# Mutating a nanobody against 3-oxoacyl-[acyl-carrier-protein] reductase

The nanobody covered a patch made of the exposed, largely polar face of one helix, the edge of a neighbouring β-strand and part of a second helix. That surface belonged to 3-oxoacyl-[acyl-carrier-protein] reductase from Rotaria sordida, and the sequence used may represent just one domain of the protein.

Target sequence: MSRNALVTGAARGIGRAIALHLARDGLNVAVNDIKRSSSGLNKVHQEIEKMGRKSVAITADVSVDKEVETMMQNAAKELGSLDVVVANAGIAQVKPIVDITTEDWDKIFAVNTRGVFL

Starting nanobody (VHH): QVQLQESGGGLVQPGGSLRLSCTASESISSFERMGWYRQISGKERELVARIESADGSTDYSDSVKGRFTITRDNTKNTVYLQMNSLKRGDTAVYYCNALKITGPVMKGIWGQGTQVTVSS

Co-folded model of the target and the binder:
């Protein structure tokens, strides 16, 4: 069973806390935030790696569709798969990606793309 | 895929010295920085030393300052850790790490680790 997550808005605050908790629970965690937050984001991904989990930091503006698409591709490439996507500004999805329906996936993308909860 | 290979670990007496090497599968000038971390049994990895590619500046943990020196050789794609005046508390697995930034992606690359044991 795959154990790889992506957390958006993860450089600080609630997103950071979620990313670190998932890593402590045994998940590999890709972390995202805007480019301006790249220093804080890099610290979070390194904290996850020091726990012995895989991680990667990806800057992207989640209100921009192309950047979200590229972010999702990069996260899956770097971790090998994506099972869970946590949209810090929207619906949190914690079930493995293999169990995520097409409808669930579209909701996750819509929230990240618009930066709003649907 | 970028790979890092550590070597030079081993058994040494307190007060002794070792030099660790970390060789990369590509030019180390392409990394934002490289460094050494260590994992003492039962603990998370901790920073030991790092060196920035842009200006060559170095940073050391307080526990190793004055005893350890990080250097690099771009022509050999290798980063070194000279460890002097070793103490029993320096016993750990030592990992080489590199930070590579490609567009929006910031990725840590880790070696397999090399054991350093300080024992009398």
């Amino acid at each position: 069973m795959s154990r790889n997550a992506l957390v958006t808005g993860a450089a600080r605050g609630i997103g950071r806390a979620i990313a670190l908790h998932l890593a402590r629970d045994g998940l590999n965690v890709a972390v995202n935030d805007i480019k301006r937050s790249s220093s804080g984001l890099n610290k979070v991904h390194q904290e996850i790696e020091k726990m012995g989990r895989k991680s990667v930091a990806i800057t992207a503006d989640v209100s921009v569709d192309k950047e979200v698409e590229t972010m999702m591709q990069n996260a899956a490439k770097e971790l090998g798969s994506l099972d869970v996507v946590v949209a810090n500004a929207g619906i949190a999805q914690v079930k493995p990606i293999v169990d995520i329906t097409t409808e669930d996936w579209d909701k996750i993308f819509a929230v990240n793309t618009r930066g709003v909860f649907l | 895929q970028v790979q890092l290979q550590e070597s030079g670990g081993g058994l040494v007496q307190p007060g002794g010295s070792l030099r660790l090497s970390c060789t990369a599968s590509e030019s180390i000038s392409s990394f934002e920085r490289m460094g050494w971390y260590r994992q003492i049994s039962g603990k998370e990895r901790e920073l030991v030393a790092r060196i920035e590619s842009a200006d060559g500046s170095t940073d050391y943990s307080d526990s190793v300052k004055g005893r350890f020196t990080i250097t690099r050789d771009n022509t050999k794609n290798t980063v070194y850790l000279q460890m002097n005046s070793l103490k029993r508390g320096d016993t750990a697995v030592y990992y080489c790490n590199a930070l590579k930034i490609t567009g929006p992606v910031m990725k840590g690359i880790w070696g397999q680790g090399t054991q350093v044991t300080v024992s009398s």

Every structure and every effect on binding described here was computed, not measured in an experiment. Residues are numbered sequentially along each chain, not by an antibody scheme.

In the starting model, the nanobody's CDR3 loop lay along the target's strand, with backbone hydrogen bonds from Pro104 to the target's Thr59 and from Met106 to its Ala57. The Met106 side chain rested against the target's Ser38, Leu41, Asn42 and Ala57. On the second helix, Asn74 met the nanobody's Val105, and Glu78 formed a salt bridge with its Lys107.

The nanobody's framework covered the far end of the first helix. Tyr37 and Arg45 lay against the target's Lys50, with Arg45 adding a backbone hydrogen bond. Glu44 touched the target's Met51, and Trp110 both contacted and hydrogen bonded to its Glu49.

Each design added one nanobody mutation to the best design so far and was compared with it.

## Design 1: Arg33 to Asn

Changing Arg33 to Asn in CDR1 was predicted to be beneficial. The arginine had only grazed the target's Asn42 and Gln46, and the asparagine made no lasting contact with the target at all. Elsewhere, the backbone of the nanobody's Gly108 gained a hydrogen bond to the target's His45, while Lys107 packed less closely against the target's Glu78.

The gain was therefore probably indirect: removing a long, charged side chain that did little at the interface may have let CDR3 settle against the helix. This became the best design so far, and Asn33 was carried forward.

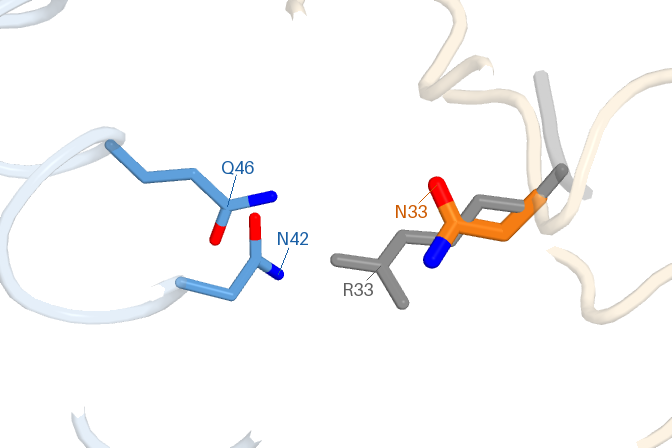
Arg33 to Asn near the target's Asn42 and Gln46, with the old side chain in gray, the new one in orange and target residues in blue. In every panel, a dashed line is a polar contact in that particular model; a bond that most other predictions lack is treated as absent in the text.

## Design 2: Gly108 to Ala

The CDR3 mutation Gly108 to Ala was predicted to be deleterious. Alanine kept the backbone hydrogen bond to the target's His45 and added contact with its Glu49, so no lost interaction explained the result. Glycine can adopt backbone angles that other residues find costly, and the loop may have needed that freedom. Gly108 stayed.

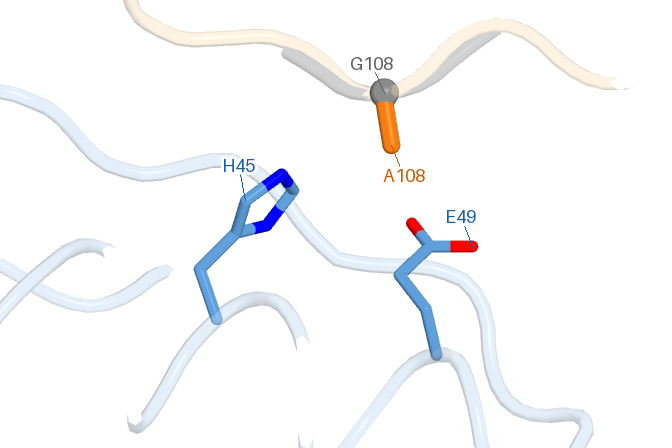
Gly108 to Ala, shown with the target's His45 and Glu49.

## Design 3: Leu99 to Ile

Although it only rearranged the same atoms, Leu99 to Ile in CDR3 was predicted to be strongly deleterious. Leucine had rested against the target's Asn42, whereas isoleucine merely brushed Asn42, His45 and Gln46. The backbone hydrogen bond from the nanobody's Arg45 to the target's Lys50 also disappeared.

Isoleucine branches at the β-carbon, right beside the backbone. That shape may have fitted the helix poorly and shifted the framework's seating. Leucine was retained.

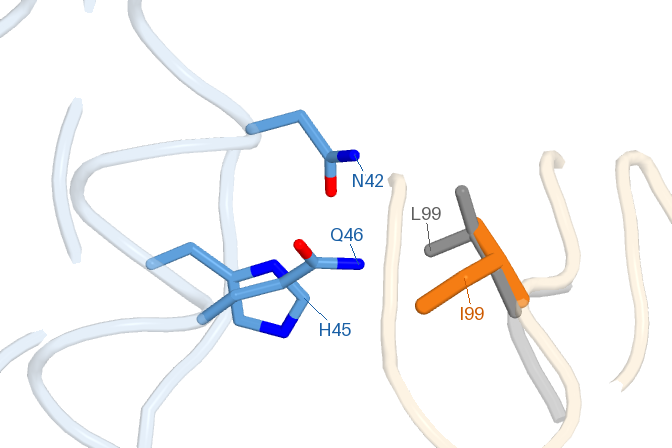
Leu99 to Ile beside the target's Asn42, His45 and Gln46.

## Design 4: Asn97 to Gly

At the base of CDR3, Asn97 to Gly was predicted to be highly deleterious. Asparagine had made only glancing contact with the target's Glu49, and glycine made no steady contact. The wider changes were larger: the nanobody's Tyr37 came away from the target's Lys50, Arg45 lost its hydrogen bond to that lysine, and Met106 left the target's Asn42. Lys107 regained its packing on the target's Glu78.

This pattern suggested that Asn97 supported the shape of the binding surface, a job for which a flexible glycine would be ill suited. The mutation was dropped.

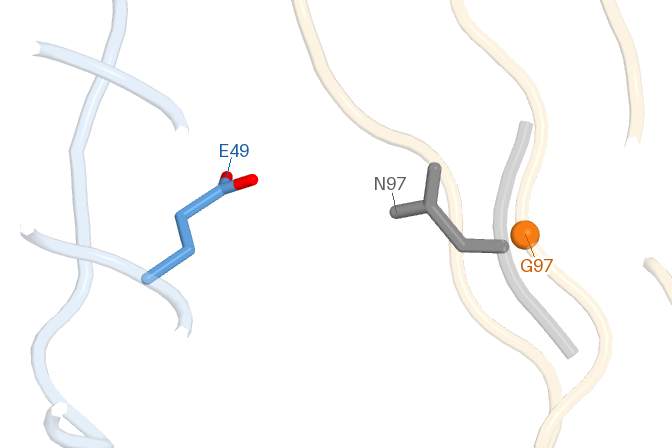
Asn97 to Gly, with the target's Glu49.

## Design 5: Pro104 to Leu

Replacing Pro104 with Leu in CDR3 was predicted to be severely deleterious. Both residues made the backbone hydrogen bond to the target's Thr59, so the contacts offered no explanation. Proline's ring restricts the backbone, and it may have held the loop in a shape ready to pair with the target's strand. Pro104 remained.

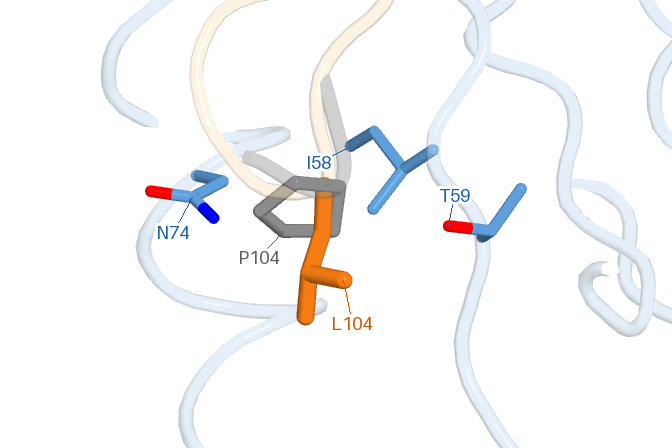
Pro104 to Leu near the target's Ile58, Thr59 and Asn74.

## Design 6: Val105 to Tyr

Val105 to Tyr, one step along CDR3, was predicted to be deleterious. Valine had touched the target's Asn74. Tyrosine kept that contact, added a hydrogen bond to it and reached Val56 and Ile58 on the target's strand, while the nanobody's Lys107 packed against the target's Glu78 again.

The contacts alone did not account for the loss. Fitting a large ring between the strand and the second helix may have cost more than the new interactions returned. Valine was kept.

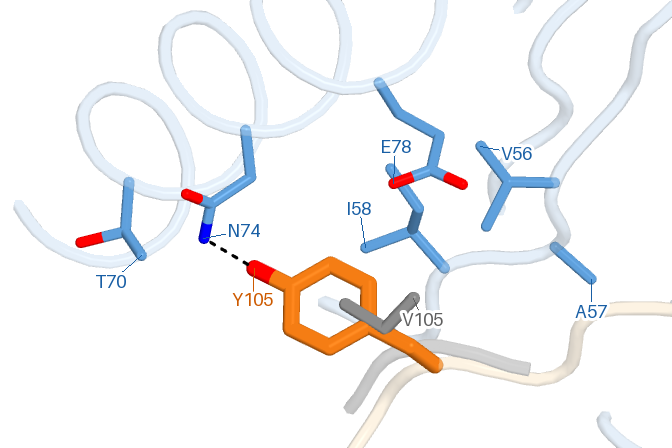
Val105 to Tyr among the target's Val56, Ala57, Ile58, Thr70, Asn74 and Glu78.

## Design 7: Leu99 to Phe

The prediction for Leu99 to Phe was neutral. Phenylalanine preserved leucine's contact with the target's Asn42 and extended it to His45, but the nanobody's Met106 lost its own contact with Asn42. The gain and loss may have cancelled.

Like leucine, phenylalanine is large, nonpolar and unbranched at the β-carbon, which could explain why it was tolerated where isoleucine was not. The best design so far kept Leu99.

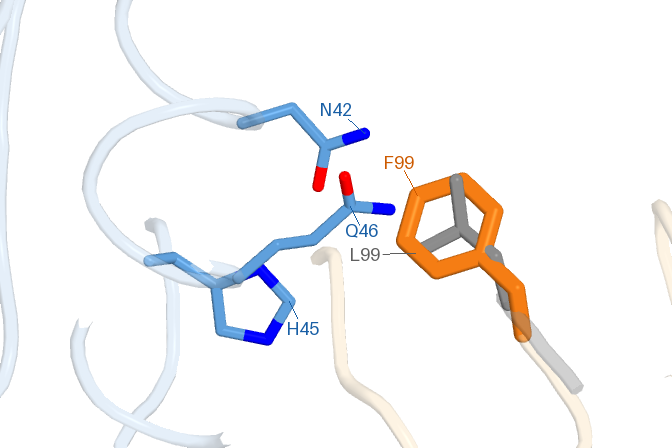
Leu99 to Phe, shown with the target's Asn42, His45 and Gln46.

## Design 8: Pro104 to Ser

Swapping Pro104 for Ser was predicted to be strongly deleterious. Serine maintained the backbone pairing with the target's Thr59 and added another hydrogen bond to that residue, and the nanobody's Lys107 recovered its packing on the target's Glu78. None of this explained a loss. With a small polar residue faring as poorly as leucine, the missing proline ring seemed the likelier cause. Serine was not adopted.

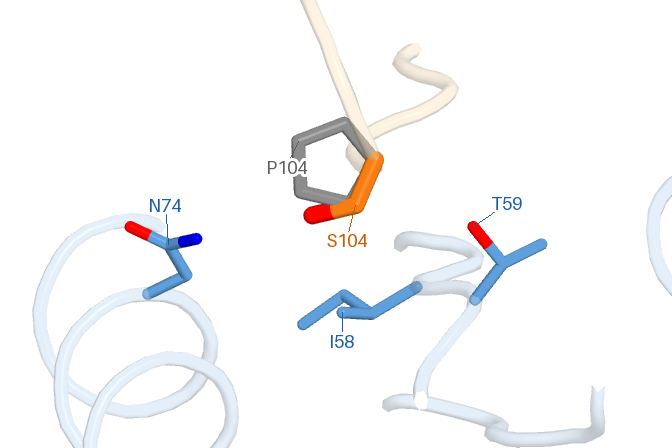
Pro104 to Ser beside the target's Ile58, Thr59 and Asn74.

## Design 9: Leu99 to Ala

Trimming Leu99 to Ala was predicted to be highly deleterious. Leucine's contact with the target's Asn42 vanished, and alanine found nothing steady in its place. The nanobody's Met106 also lost its side-chain packing on the target's Ser38 and Ala57, although Val105 gained contact with the target's Ile58.

Bulk at position 99 apparently helped to position the rest of CDR3 as well as to touch the helix. Leucine stayed in place.

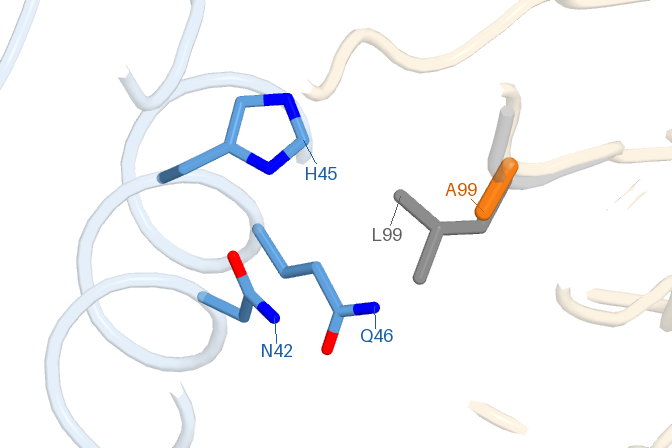
Leu99 to Ala near the target's Asn42, His45 and Gln46.

## Design 10: Val105 to Ser

For Val105 to Ser, the predicted effect was severely deleterious. Where valine had sat against the target's Asn74, serine only skimmed Val56, Ala57, Ile58 and Asn74. The nanobody's Leu99 also lost its packing on the target's Asn42.

Valine is nonpolar and favors an extended backbone, both useful beside a strand with hydrophobic side chains. Serine probably offered too little of either property, and Val105 was retained.

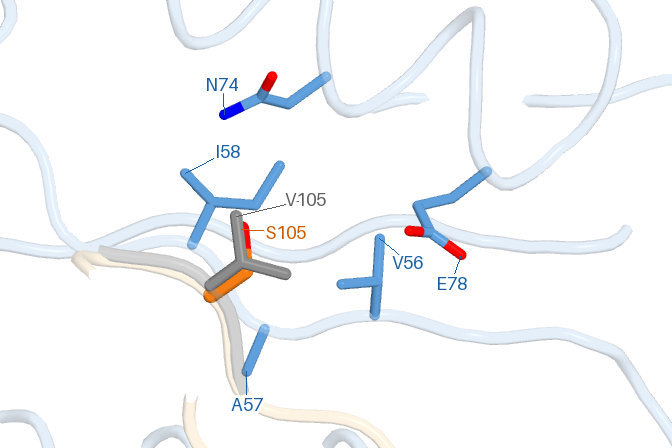
Val105 to Ser, with the target's Val56, Ala57, Ile58, Asn74 and Glu78.

## Design 11: Met106 to Tyr

Met106 to Tyr in CDR3 was predicted to be beneficial. Tyrosine lay against the same target residues as methionine, Ser38, Asn42 and Ala57, and kept the backbone hydrogen bond to Ala57.

Since the partners were unchanged, the reason could only be inferred. A flat, rigid ring may have filled the space between helix and strand better than a flexible methionine, with a hydroxyl suited to the polar surroundings. Tyr106 joined Asn33 in the best design so far.

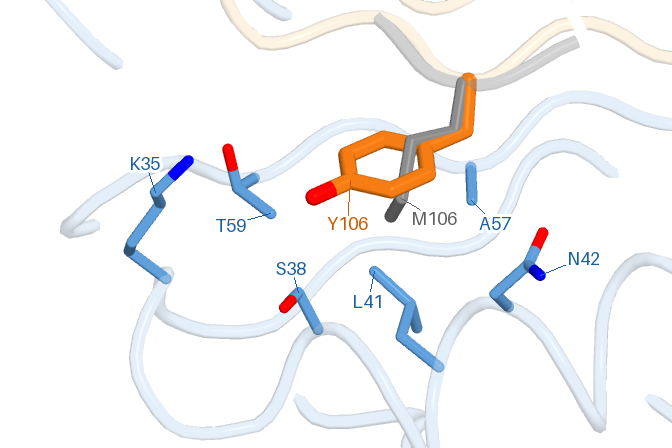
Met106 to Tyr among the target's Lys35, Ser38, Leu41, Asn42, Ala57 and Thr59.

## Design 12: Pro104 to Gln

With Tyr106 in place, Pro104 to Gln was predicted to be strongly deleterious. Glutamine kept the backbone hydrogen bond to the target's Thr59, and both it and Tyr106 now packed against that threonine. However, the nanobody's Gly108 lost its hydrogen bond to the target's His45. A change four residues away fitted the idea that proline organized the loop, and Pro104 was kept.

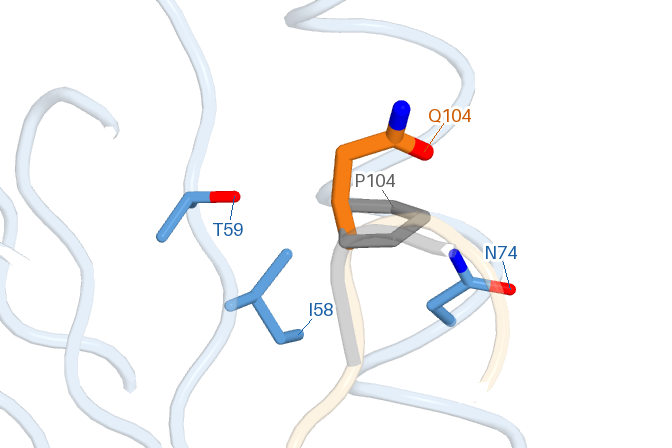
Pro104 to Gln near the target's Ile58, Thr59 and Asn74.

## Design 13: Leu99 to Ser

Putting Ser in place of Leu99 was predicted to be highly deleterious. In the Tyr106 background, leucine only lightly touched the target's Asn42 and His45, and serine had no lasting contact. Yet much of the framework's hold went with it: Tyr37 left the target's Lys50, Arg45 lost its hydrogen bond there, and Glu44 left the target's Met51. The nanobody's Val105 gained contact with the target's Glu78.

Leucine thus seemed to matter more as a support than its light contacts implied. It was retained.

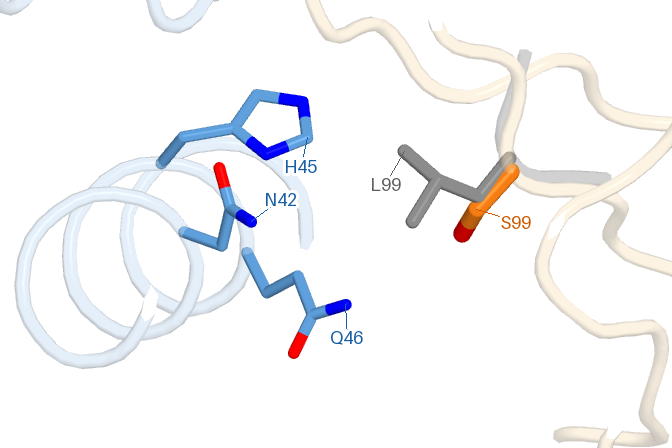
Leu99 to Ser beside the target's Asn42, His45 and Gln46.

## Design 14: Val105 to Pro

Val105 to Pro was predicted to be severely deleterious. Valine had rested on the target's Asn74, but the proline variant could not be placed reliably on the target, so its contacts were unknown. A second consecutive proline may have distorted the stretch of backbone that paired with the target's strand. Valine remained.

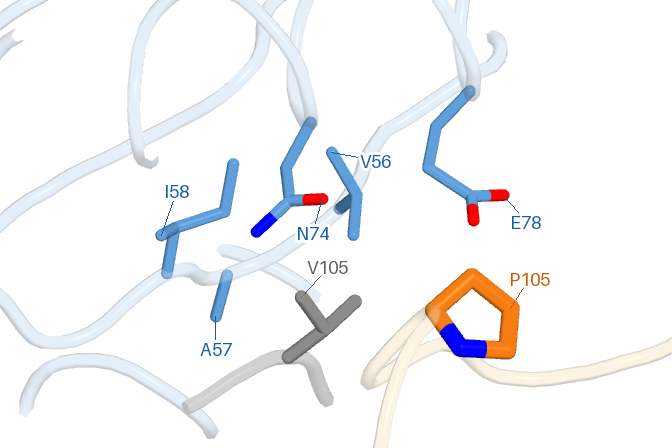
Val105 to Pro, with the variant laid onto the earlier design's pose near the target's Val56, Ala57, Ile58, Asn74 and Glu78.

## Design 15: Leu99 to Ile alongside Tyr106

In this background, Leu99 to Ile was again predicted to be strongly deleterious. Leucine had grazed the target's Asn42 and His45, and isoleucine grazed those and Gln46. The nanobody's Tyr37 gained a hydrogen bond to the target's Gln46, but Glu44 lost the target's Met51, Tyr106 lost its Asn42, and the hydrogen bond from Arg45 to the target's Lys50 broke as before.

The repeat strengthened the inference that β-branching at position 99 disturbed the nanobody's seating. Leu99 stayed.

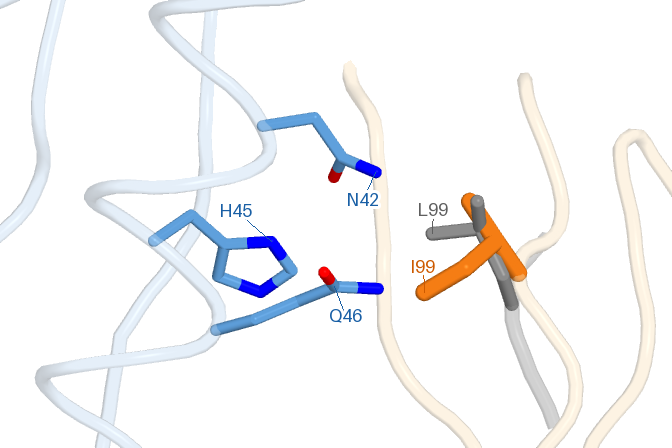
Leu99 to Ile in the Tyr106 background, with the target's Asn42, His45 and Gln46.

## Design 16: Pro104 to Lys

Changing Pro104 to Lys was predicted to be deleterious. Lysine preserved the backbone hydrogen bond to the target's Thr59, packed against that residue and formed a salt bridge with the target's Glu67. The charge pair may explain why the loss was smaller than with leucine, serine or glutamine, but it apparently could not make up for proline's rigidity. The mutation was not kept.

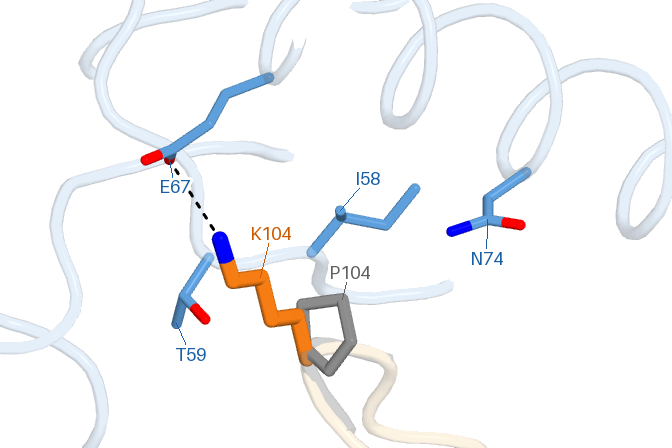
Pro104 to Lys among the target's Ile58, Thr59, Glu67 and Asn74.

## The best design overall

Design 11, carrying Arg33 to Asn and Met106 to Tyr, was the best overall. It was predicted to bind better than the starting nanobody, and its interface was modelled with confidence.

Final sequence: QVQLQESGGGLVQPGGSLRLSCTASESISSFENMGWYRQISGKERELVARIESADGSTDYSDSVKGRFTITRDNTKNTVYLQMNSLKRGDTAVYYCNALKITGPVYKGIWGQGTQVTVSS

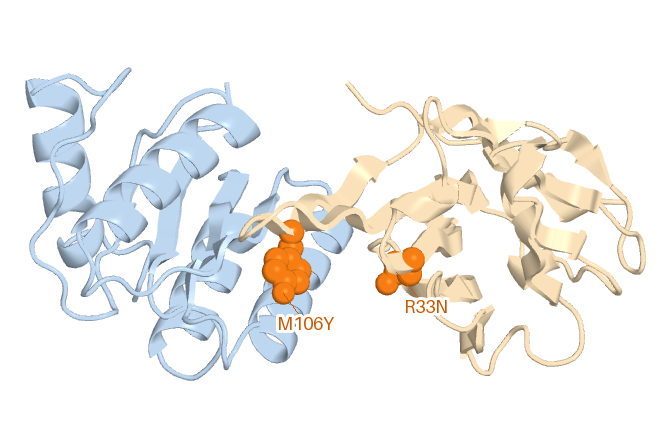
The whole final complex, with the target in pale blue, the nanobody in pale orange and the side chains that differ from the start as orange spheres.

## What this target wants from a binder

The predictions favored a CDR3 that paired with the target's strand, through backbone hydrogen bonds from position 104 to Thr59 and from position 106 to Ala57. Rigid proline did best at 104, compact nonpolar valine at 105 against the target's Asn74, and tyrosine at 106 against its Ser38, Asn42 and Ala57. Glycine was preferred to alanine at 108, where the backbone bonded to the target's His45.

Positions with little direct contact also counted. Position 99 favored a large nonpolar side chain without β-branching, either leucine or phenylalanine. Asparagine did better than arginine at 33 and much better than glycine at 97.

The remaining modelled contacts came from the nanobody's Lys107 with the target's Glu78, and from its framework residues Tyr37, Glu44, Arg45 and Trp110 with the target's Glu49, Lys50 and Met51. These positions were never mutated, so their preferences remained untested.

The predictions argued against replacing Pro104, against small or β-branched residues at 99, and against serine, proline or tyrosine at 105. Extra contacts alone were a poor guide, as several mutations added a hydrogen bond or salt bridge and still weakened predicted binding.